The starting design is a 74-residue minibinder that lays three helices and a C-terminal loop against a largely helical face of its target, a STAS domain-containing protein.

Target: MAVEIKNSTLKFIDLVTVEDAEAIFNKLLEKKKIKIDMSQCKHIHTAILQLLMVFTPEIIKLPEDKDLKKWIIKE

Starting design: GEKRISIREFLEILRKKAEEFKEKVKDDPELAGDIDAYLRVSLLVLKNAPNIEVPKRNLAIMAEPIDKGEFGPP

This is the structural model for those sequences.
Amino acid sequence: MAVEIKNSTLKFIDLVTVEDAEAIFNKLLEKKKIKIDMSQCKHIHTAILQLLMVFTPEIIKLPEDKDLKKWIIKE
Amino acid sequence: GEKRISIREFLEILRKKAEEFKEKVKDDPELAGDIDAYLRVSLLVLKNAPNIEVPKRNLAIMAEPIDKGEFGPP
Repeated sequence: MAVEIKNSTLKFIDLVTVEDAEAIFNKLLEKKKIKIDMSQCKHIHTAILQLLMVFTPEIIKLPEDKDLKKWIIKE
Repeated sequence: GEKRISIREFLEILRKKAEEFKEKVKDDPELAGDIDAYLRVSLLVLKNAPNIEVPKRNLAIMAEPIDKGEFGPP
């Protein structure tokens, strides 16, 4: 399971790919604030990164992988 | 740094870079397909995105690896 949806939180698990892109996009378009939990996320496709860079949702938990974290950190 | 750009300019710059990279790797159909999937999502975003501005540093995060011959996170 690559993406779990719990209320207003999207949890990224393991590998998040282009197959997840439309579901993530549709959730990010909702009027309520959407948060991202990447604590169990190991990889994301460039299409998913684009969604994060465009919508800049709050990342409430960062990925543990240092290389992936560098792509996500605002600073 | 703190400079912002429109979502349209953000997407257009990245689409141009992705298309240029795809030409360089056109003999790798799996990678070319990944780039096409990225471009499809980019169009979806453009058609439905709110009128917002995006930090210019986010453009660099996405674009600089392409200049090094990489397409997104490993």

All structures and effects of substitution described here are computed, not measured. Target residues are marked as such, and all others belong to the binder.

Helix 1 rests Ile7 and Phe10 on target Val54. Helix 2 runs from target Val18 to target Phe25, which it covers with Leu44, Val45 and Asn48, while Tyr38 and Ser42 hydrogen-bond to target Gln50 in the middle of the site. Helix 3 lies over target Leu49, Met53 and Trp71, and the terminal loop makes backbone hydrogen bonds to target Thr46 and His43. Each mutant is made from and compared with the reference, the best design so far, which changes only when a mutant surpasses it.

Asn48Ile/Val54Leu/Arg57Lys alters residues that respectively touch target Phe25, touch target Val54 and hydrogen-bond to the backbone of target Lys74. The change seems to hurt predicted binding. Ile48 extends to target Leu29, but Lys57 loses the hydrogen bond and Ile52 leaves target Val54, losses that may outweigh the added nonpolar contact.

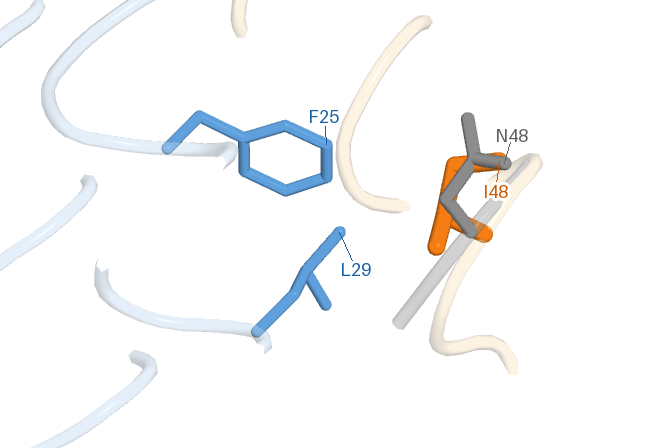
Asn48Ile beside target Phe25 and Leu29, with the old side chain gray, the new one orange and target residues blue. The close-ups each come from a single predicted structure, whose polar contacts are dashed; the text counts only contacts that most of the models share.

Leu11Tyr/Leu44Lys/Phe71Ile replaces side chains lying against target Gln50, Phe25 and Thr46, in that order. Predicted affinity decreases relative to the reference. Tyr11 gains a hydrogen bond to target Gln50 and Lys44 a salt bridge to target Glu22, while Ile71 keeps only its backbone bond. Polar pairs compete with water and may not repay the lost ring contact.

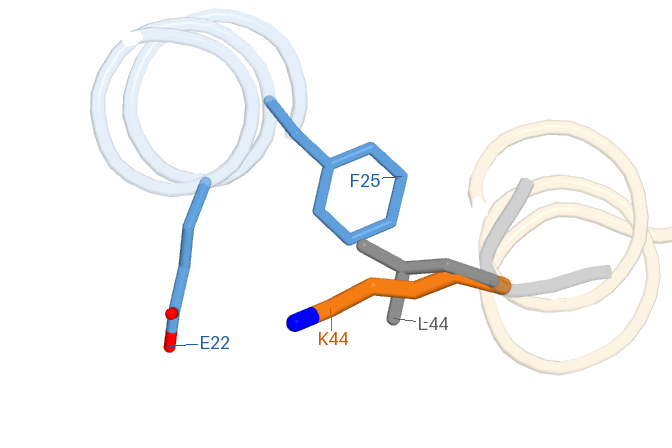
Leu44Lys with target Glu22 and Phe25.

In Asp34Val/Val54Tyr/Asn58Trp, the original aspartate grazes target His45, the valine meets target Val54, and the asparagine hydrogen-bonds to the backbone of target Met53. The effect is a steep fall in predicted affinity. The mutant cannot be placed on the target with confidence, so its contacts are unknown, although crowding by two large rings is plausible.

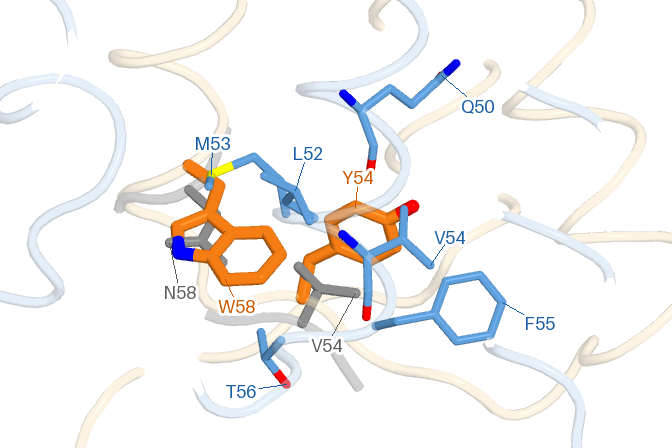
Asn58Trp and Val54Tyr, laid onto the reference pose, with target Gln50, Leu52, Met53, Val54, Phe55 and Thr56.

Ala37Pro/Val45Phe/Val54Met changes small residues resting on target Val18, Phe25 and Val54, respectively. According to the prediction, the binder becomes far worse at holding the target. Phe45 reaches additionally to target Leu51, Val54 and Phe55, while Phe71 stops packing against target Thr46. The larger side chains may shift the fit, and proline may strain helix 2.

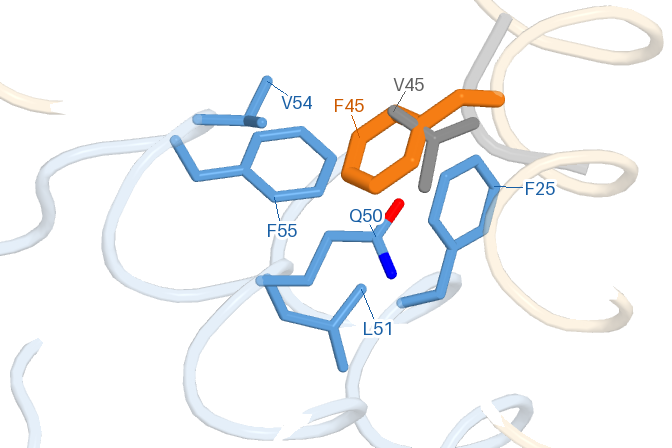
Val45Phe among target Phe25, Gln50, Leu51, Val54 and Phe55.

Glu20Ala/Ser42Gly/Pro74Gln replaces a helix 1 glutamate with no steady target contact, the serine bonded to target Gln50, and the terminal proline, whose backbone bonds to target His43. The change seems to help predicted binding, and this mutant becomes the reference. Both hydrogen bonds disappear, but Val45 now meets target Phe55, Glu70 target Trp71, and Pro73 target Thr46. Glycine may let helix 2 settle more closely, though no substitution can be credited alone.

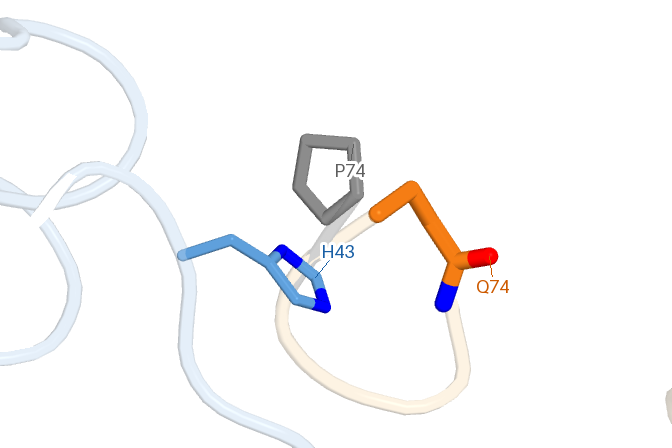
Pro74Gln near target His43.

On helix 3, Arg57Gln/Met62Leu exchanges an arginine now lying against target Lys74 and a methionine spanning target Leu49, Gln50 and Met53. Computed affinity falls below that of the reference. Leu62 keeps the same partners, but Gln57 scarcely reaches the lysine and Tyr38 leaves target Ala47. The shorter side chains may fill this region less well.

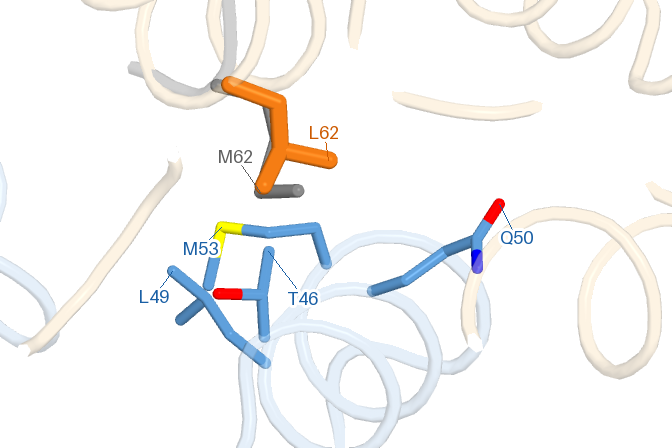
Met62Leu with target Thr46, Leu49, Gln50 and Met53.

Lys3Glu/Pro65Leu alters a loop residue with no steady partner and a helix 3 proline resting on target Trp71. This leaves predicted affinity about unchanged, and the substitutions are not kept. Leu65 adds target Leu49, and Ile61 and Glu64 pick up target Trp71 as Glu70 releases it. With helix 2 also shedding contacts, gains and losses appear to cancel.

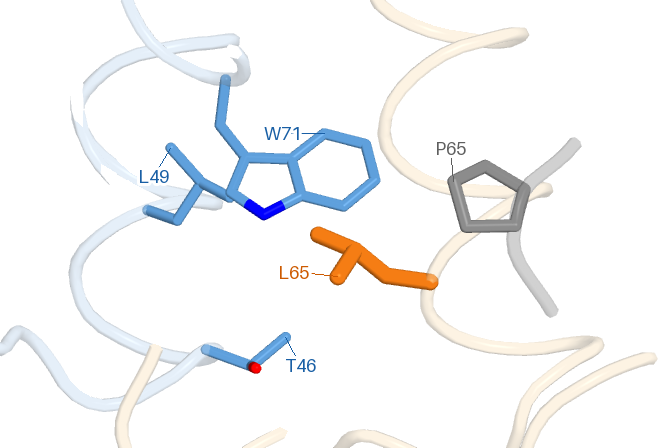
Pro65Leu beside target Thr46, Leu49 and Trp71.

Val45Trp/Asn58Lys/Phe71Leu replaces the valine against target Phe25 and Phe55, the asparagine bonded to target Met53, and the ring on target Thr46. The mutant is predicted to hold the target far less well. Trp45 adds target Leu51 and Val54, but Val41 loses target Leu51 and Tyr38 its bond to target Gln50, suggesting that the indole displaces helix 2. Lys58 preserves its hydrogen bond, while Leu71 retains only the backbone one.

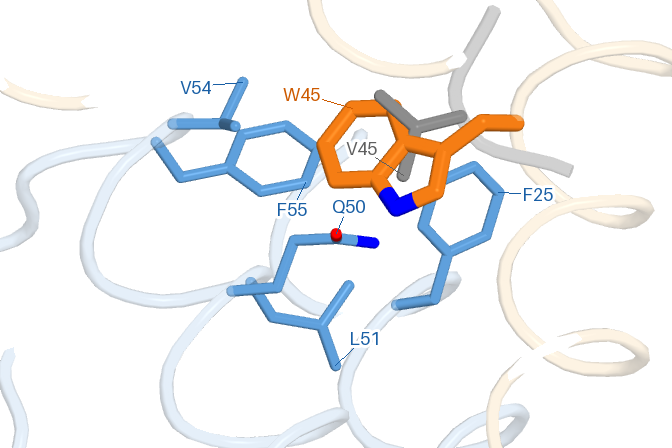
Val45Trp among target Phe25, Gln50, Leu51, Val54 and Phe55.

Phe10Val/Tyr38Asn exchanges two rings, the first on target Val54 and the second across target Thr46, Ala47 and Gln50. The change seems to hurt modelled binding badly. Asn38 makes new hydrogen bonds to target Thr46 and Ala47, but Val10 has no steady contact and the Phe71 backbone releases target Thr46. The new bonds probably cannot replace buried aromatic surface.

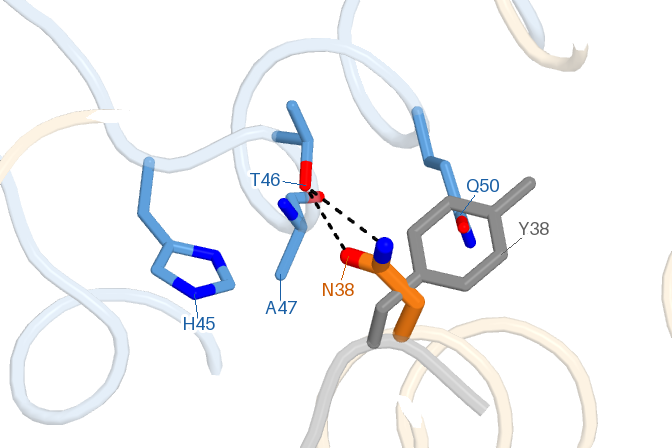
Tyr38Asn with target His45, Thr46, Ala47 and Gln50.

Ile7Val/Tyr38Phe removes a methyl group from a side chain on target Val54 and the hydroxyl from the ring over target Thr46, Ala47 and Gln50. Predicted affinity increases, making this mutant the reference. Val7 keeps its partner, Phe38 keeps target Thr46 and Gln50, and Leu11 regains target Gln50. The hydrogen bond from position 38 already uses the backbone, so the hydroxyl may have been a needless burial cost, although Val7 could also contribute.

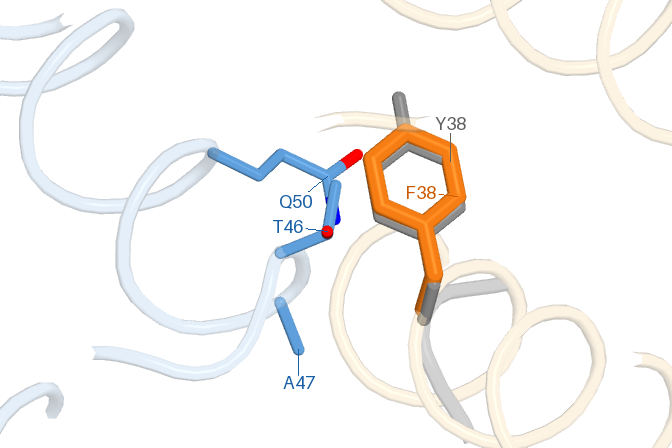
Tyr38Phe with target Thr46, Ala47 and Gln50.

Phe38Tyr/Ile52Thr/Asn58Asp restores that hydroxyl, replaces a loop isoleucine on target Val54 and Phe55, and puts a charge where asparagine bonds to target Met53. Together these lower predicted affinity sharply. Tyr38 hydrogen-bonds to target Gln50, Thr52 loses steady contact, and Asp58 trades target Met53 for a salt bridge with target Lys74. Val54 and Pro55 also disengage. Likely causes are threonine's smaller nonpolar surface and a carboxylate's inability to donate a hydrogen bond.

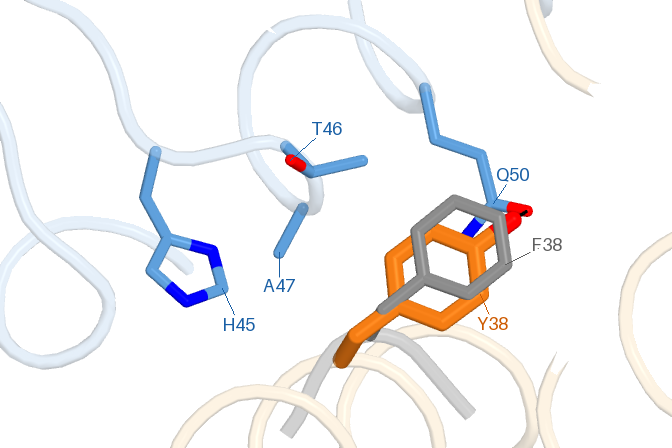
Phe38Tyr beside target His45, Thr46, Ala47 and Gln50.

In Phe10Tyr/Asp34Ala/Arg57Phe, the old ring touches target Val54, the aspartate now hydrogen-bonds to target His45, and the arginine lies against the like-charged target Lys74. According to the prediction, the hold on the target becomes much weaker. Tyr10 bonds to the backbone of target Gln50 and Phe57 stays on the lysine, but Ala34 only brushes the histidine. Phe71 loses its bond to target Thr46, and Pro73 leaves target Thr46 and Leu49, so a displaced terminal loop may contribute.

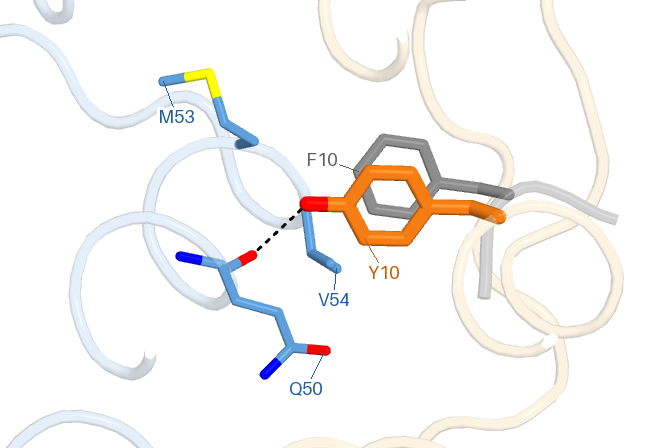
Phe10Tyr with target Gln50, Met53 and Val54.

Asp34Tyr/Ile61Leu/Met62Phe changes the partner of target His45, an isoleucine on target Met53 and Lys74, and the methionine over target Leu49, Gln50 and Met53. It seems to do little to predicted binding, and the reference stands. Tyr34 lies against the histidine and hydrogen-bonds to target Thr46, which Phe62 also reaches, while Leu61 loses target Met53. There appears to be room for these rings, without net benefit in this combination.

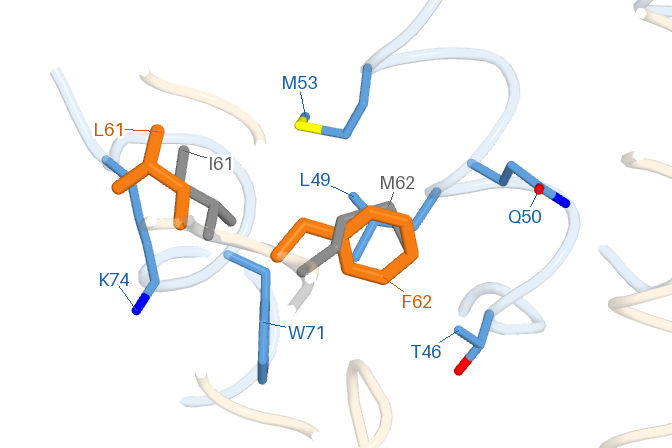
Met62Phe and Ile61Leu with target Thr46, Leu49, Gln50, Met53, Trp71 and Lys74.

Leu11Phe/Glu70Tyr puts rings in place of a leucine on target Gln50 and a loop glutamate on target Trp71. Computed affinity drops far below that of the reference. Phe11 hardly reaches its partner. Tyr70 keeps the tryptophan contact and the loop forms new backbone bonds to target His45 and Thr46, but Phe71 and Pro73 no longer pack against that threonine. This is probably a poor exchange.

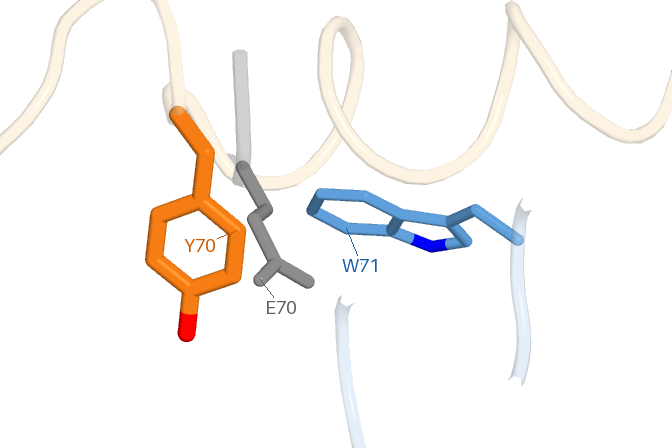
Glu70Tyr near target Trp71, with the reference laid onto the new pose.

Glu70Asp/Gly72Leu shortens the same glutamate on target Trp71 and replaces a glycine that skims target Thr46 and Trp71. The result is lower predicted affinity. Asp70 has no steady partner and Leu72 merely grazes the threonine, while Phe71 loses its backbone bond and Pro73 leaves target Thr46 and Leu68. The loop may need glutamate's reach, glycine's flexibility, or both.

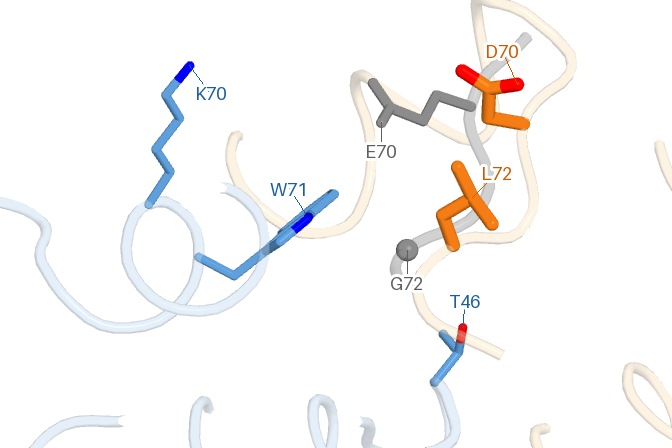
Gly72Leu and Glu70Asp with target Thr46, Lys70 and Trp71.

On helix 2, Leu31Ile/Val45Ile alters a leucine without steady target contact and the valine on target Phe25. The prediction makes this binder worse at holding the target. Ile45 adds target Leu51 and Val54, yet Glu70 and Pro73 lose contacts. As with phenylalanine and tryptophan here, local bulk may disturb the fit elsewhere, though Ile31 could also affect the helix.

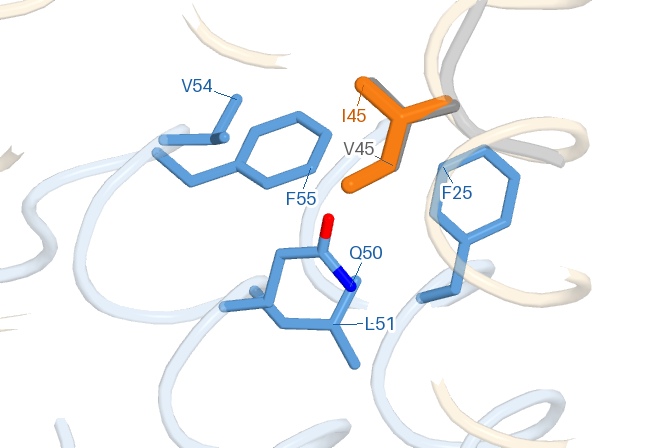
Val45Ile among target Phe25, Gln50, Leu51, Val54 and Phe55.

Leu44Glu/Arg57Lys/Ile61Val replaces a leucine on target Phe25 and two neighbours of target Lys74, of which Ile61 also touches target Met53. The change seems to make little difference to modelled binding and is not carried forward. Glu44 only brushes the ring, Lys57 has no steady contact, and Val61 retains the methionine. The lost contacts may be peripheral, or offset by Ala49 meeting target Phe55.

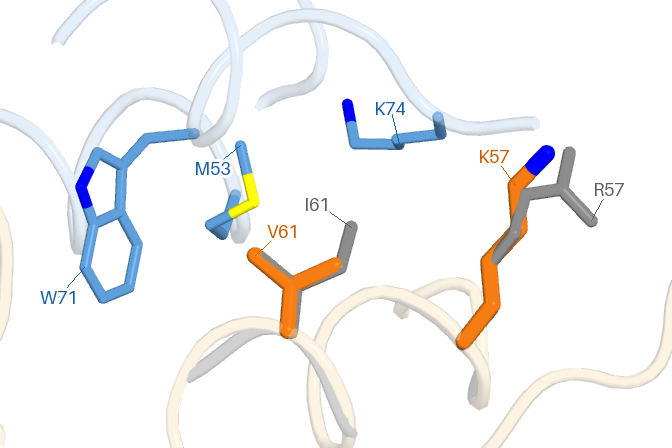
Ile61Val and Arg57Lys with target Met53, Trp71 and Lys74.

Lys3Pro/Glu70Ile changes a lysine with no steady partner and the glutamate against target Trp71. Predicted affinity decreases relative to the reference. Ile70 leaves the tryptophan and bonds through its backbone to target Thr46, which loses the packing of Phe71 and Pro73. The resemblance to the Tyr70 mutant suggests that loop rearrangement is again responsible.

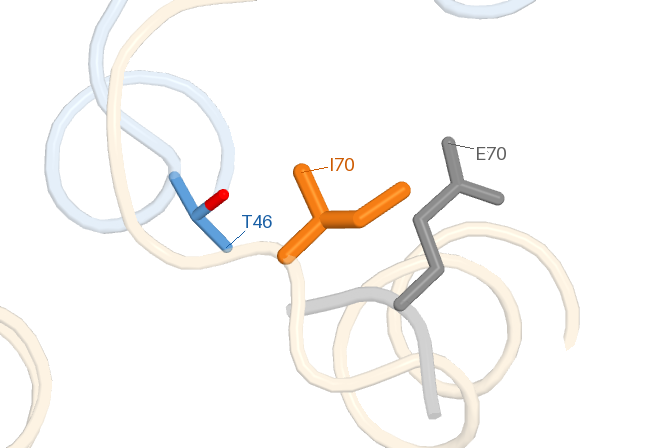
Glu70Ile near target Thr46, with the reference laid onto the new pose.

Ile52Leu/Pro65Phe replaces the isoleucine on target Val54 and Phe55 and the proline on target Trp71. This lowers the expected affinity. Phe65 adds target Leu49, but Leu52 and Val54 both lose target Val54, and Glu70 and Phe71 lose their packing. Altered branching and added bulk may each unsettle neighbouring residues.

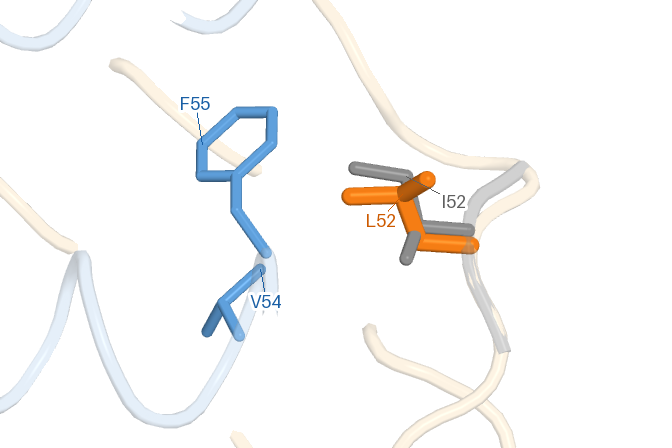
Ile52Leu beside target Val54 and Phe55.

The best design overall is Ile7Val/Glu20Ala/Tyr38Phe/Ser42Gly/Pro74Gln. It is predicted to bind far better than the starting design, and its interface is modelled with confidence.

Final design: GEKRISVREFLEILRKKAEAFKEKVKDDPELAGDIDAFLRVGLLVLKNAPNIEVPKRNLAIMAEPIDKGEFGPQ

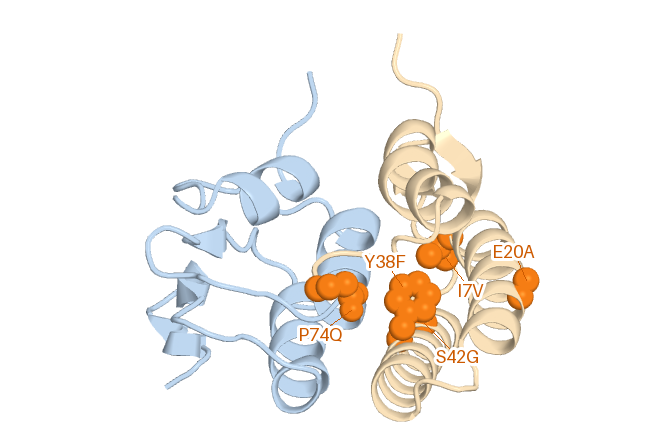
The whole final complex, with the target pale blue, the binder pale orange and side chains that differ from the start as orange spheres.

The predictions favor a close, mainly nonpolar fit around target Gln50, with Leu11, Phe38 and Met62 against it and a minimal residue at position 42. Target Val54 suits a cluster of Val7, Phe10, Ile52 and Val54, while compact valines at positions 41 and 45 cover target Ala47, Leu51 and Phe25. The favored polar anchors are Asn58, bonded to the backbone of target Met53, and the Phe71 backbone, bonded to target Thr46. The loop from Glu70 to Pro73 does best intact, lying across target Thr46, Leu49, Leu68 and Trp71.

Because the substitutions come in groups, these preferences are inferences. Positions 34, 44, 57, 61, 62 and 65 accept some alternatives in particular combinations. The predictions disfavor enlarging Val45 or Val54, placing a ring at position 11, and replacing Phe10, Ile52, Asn58, Glu70 or Phe71. They also argue against adding a hydrogen bond, salt bridge or bulky side chain at the expense of packing already in place.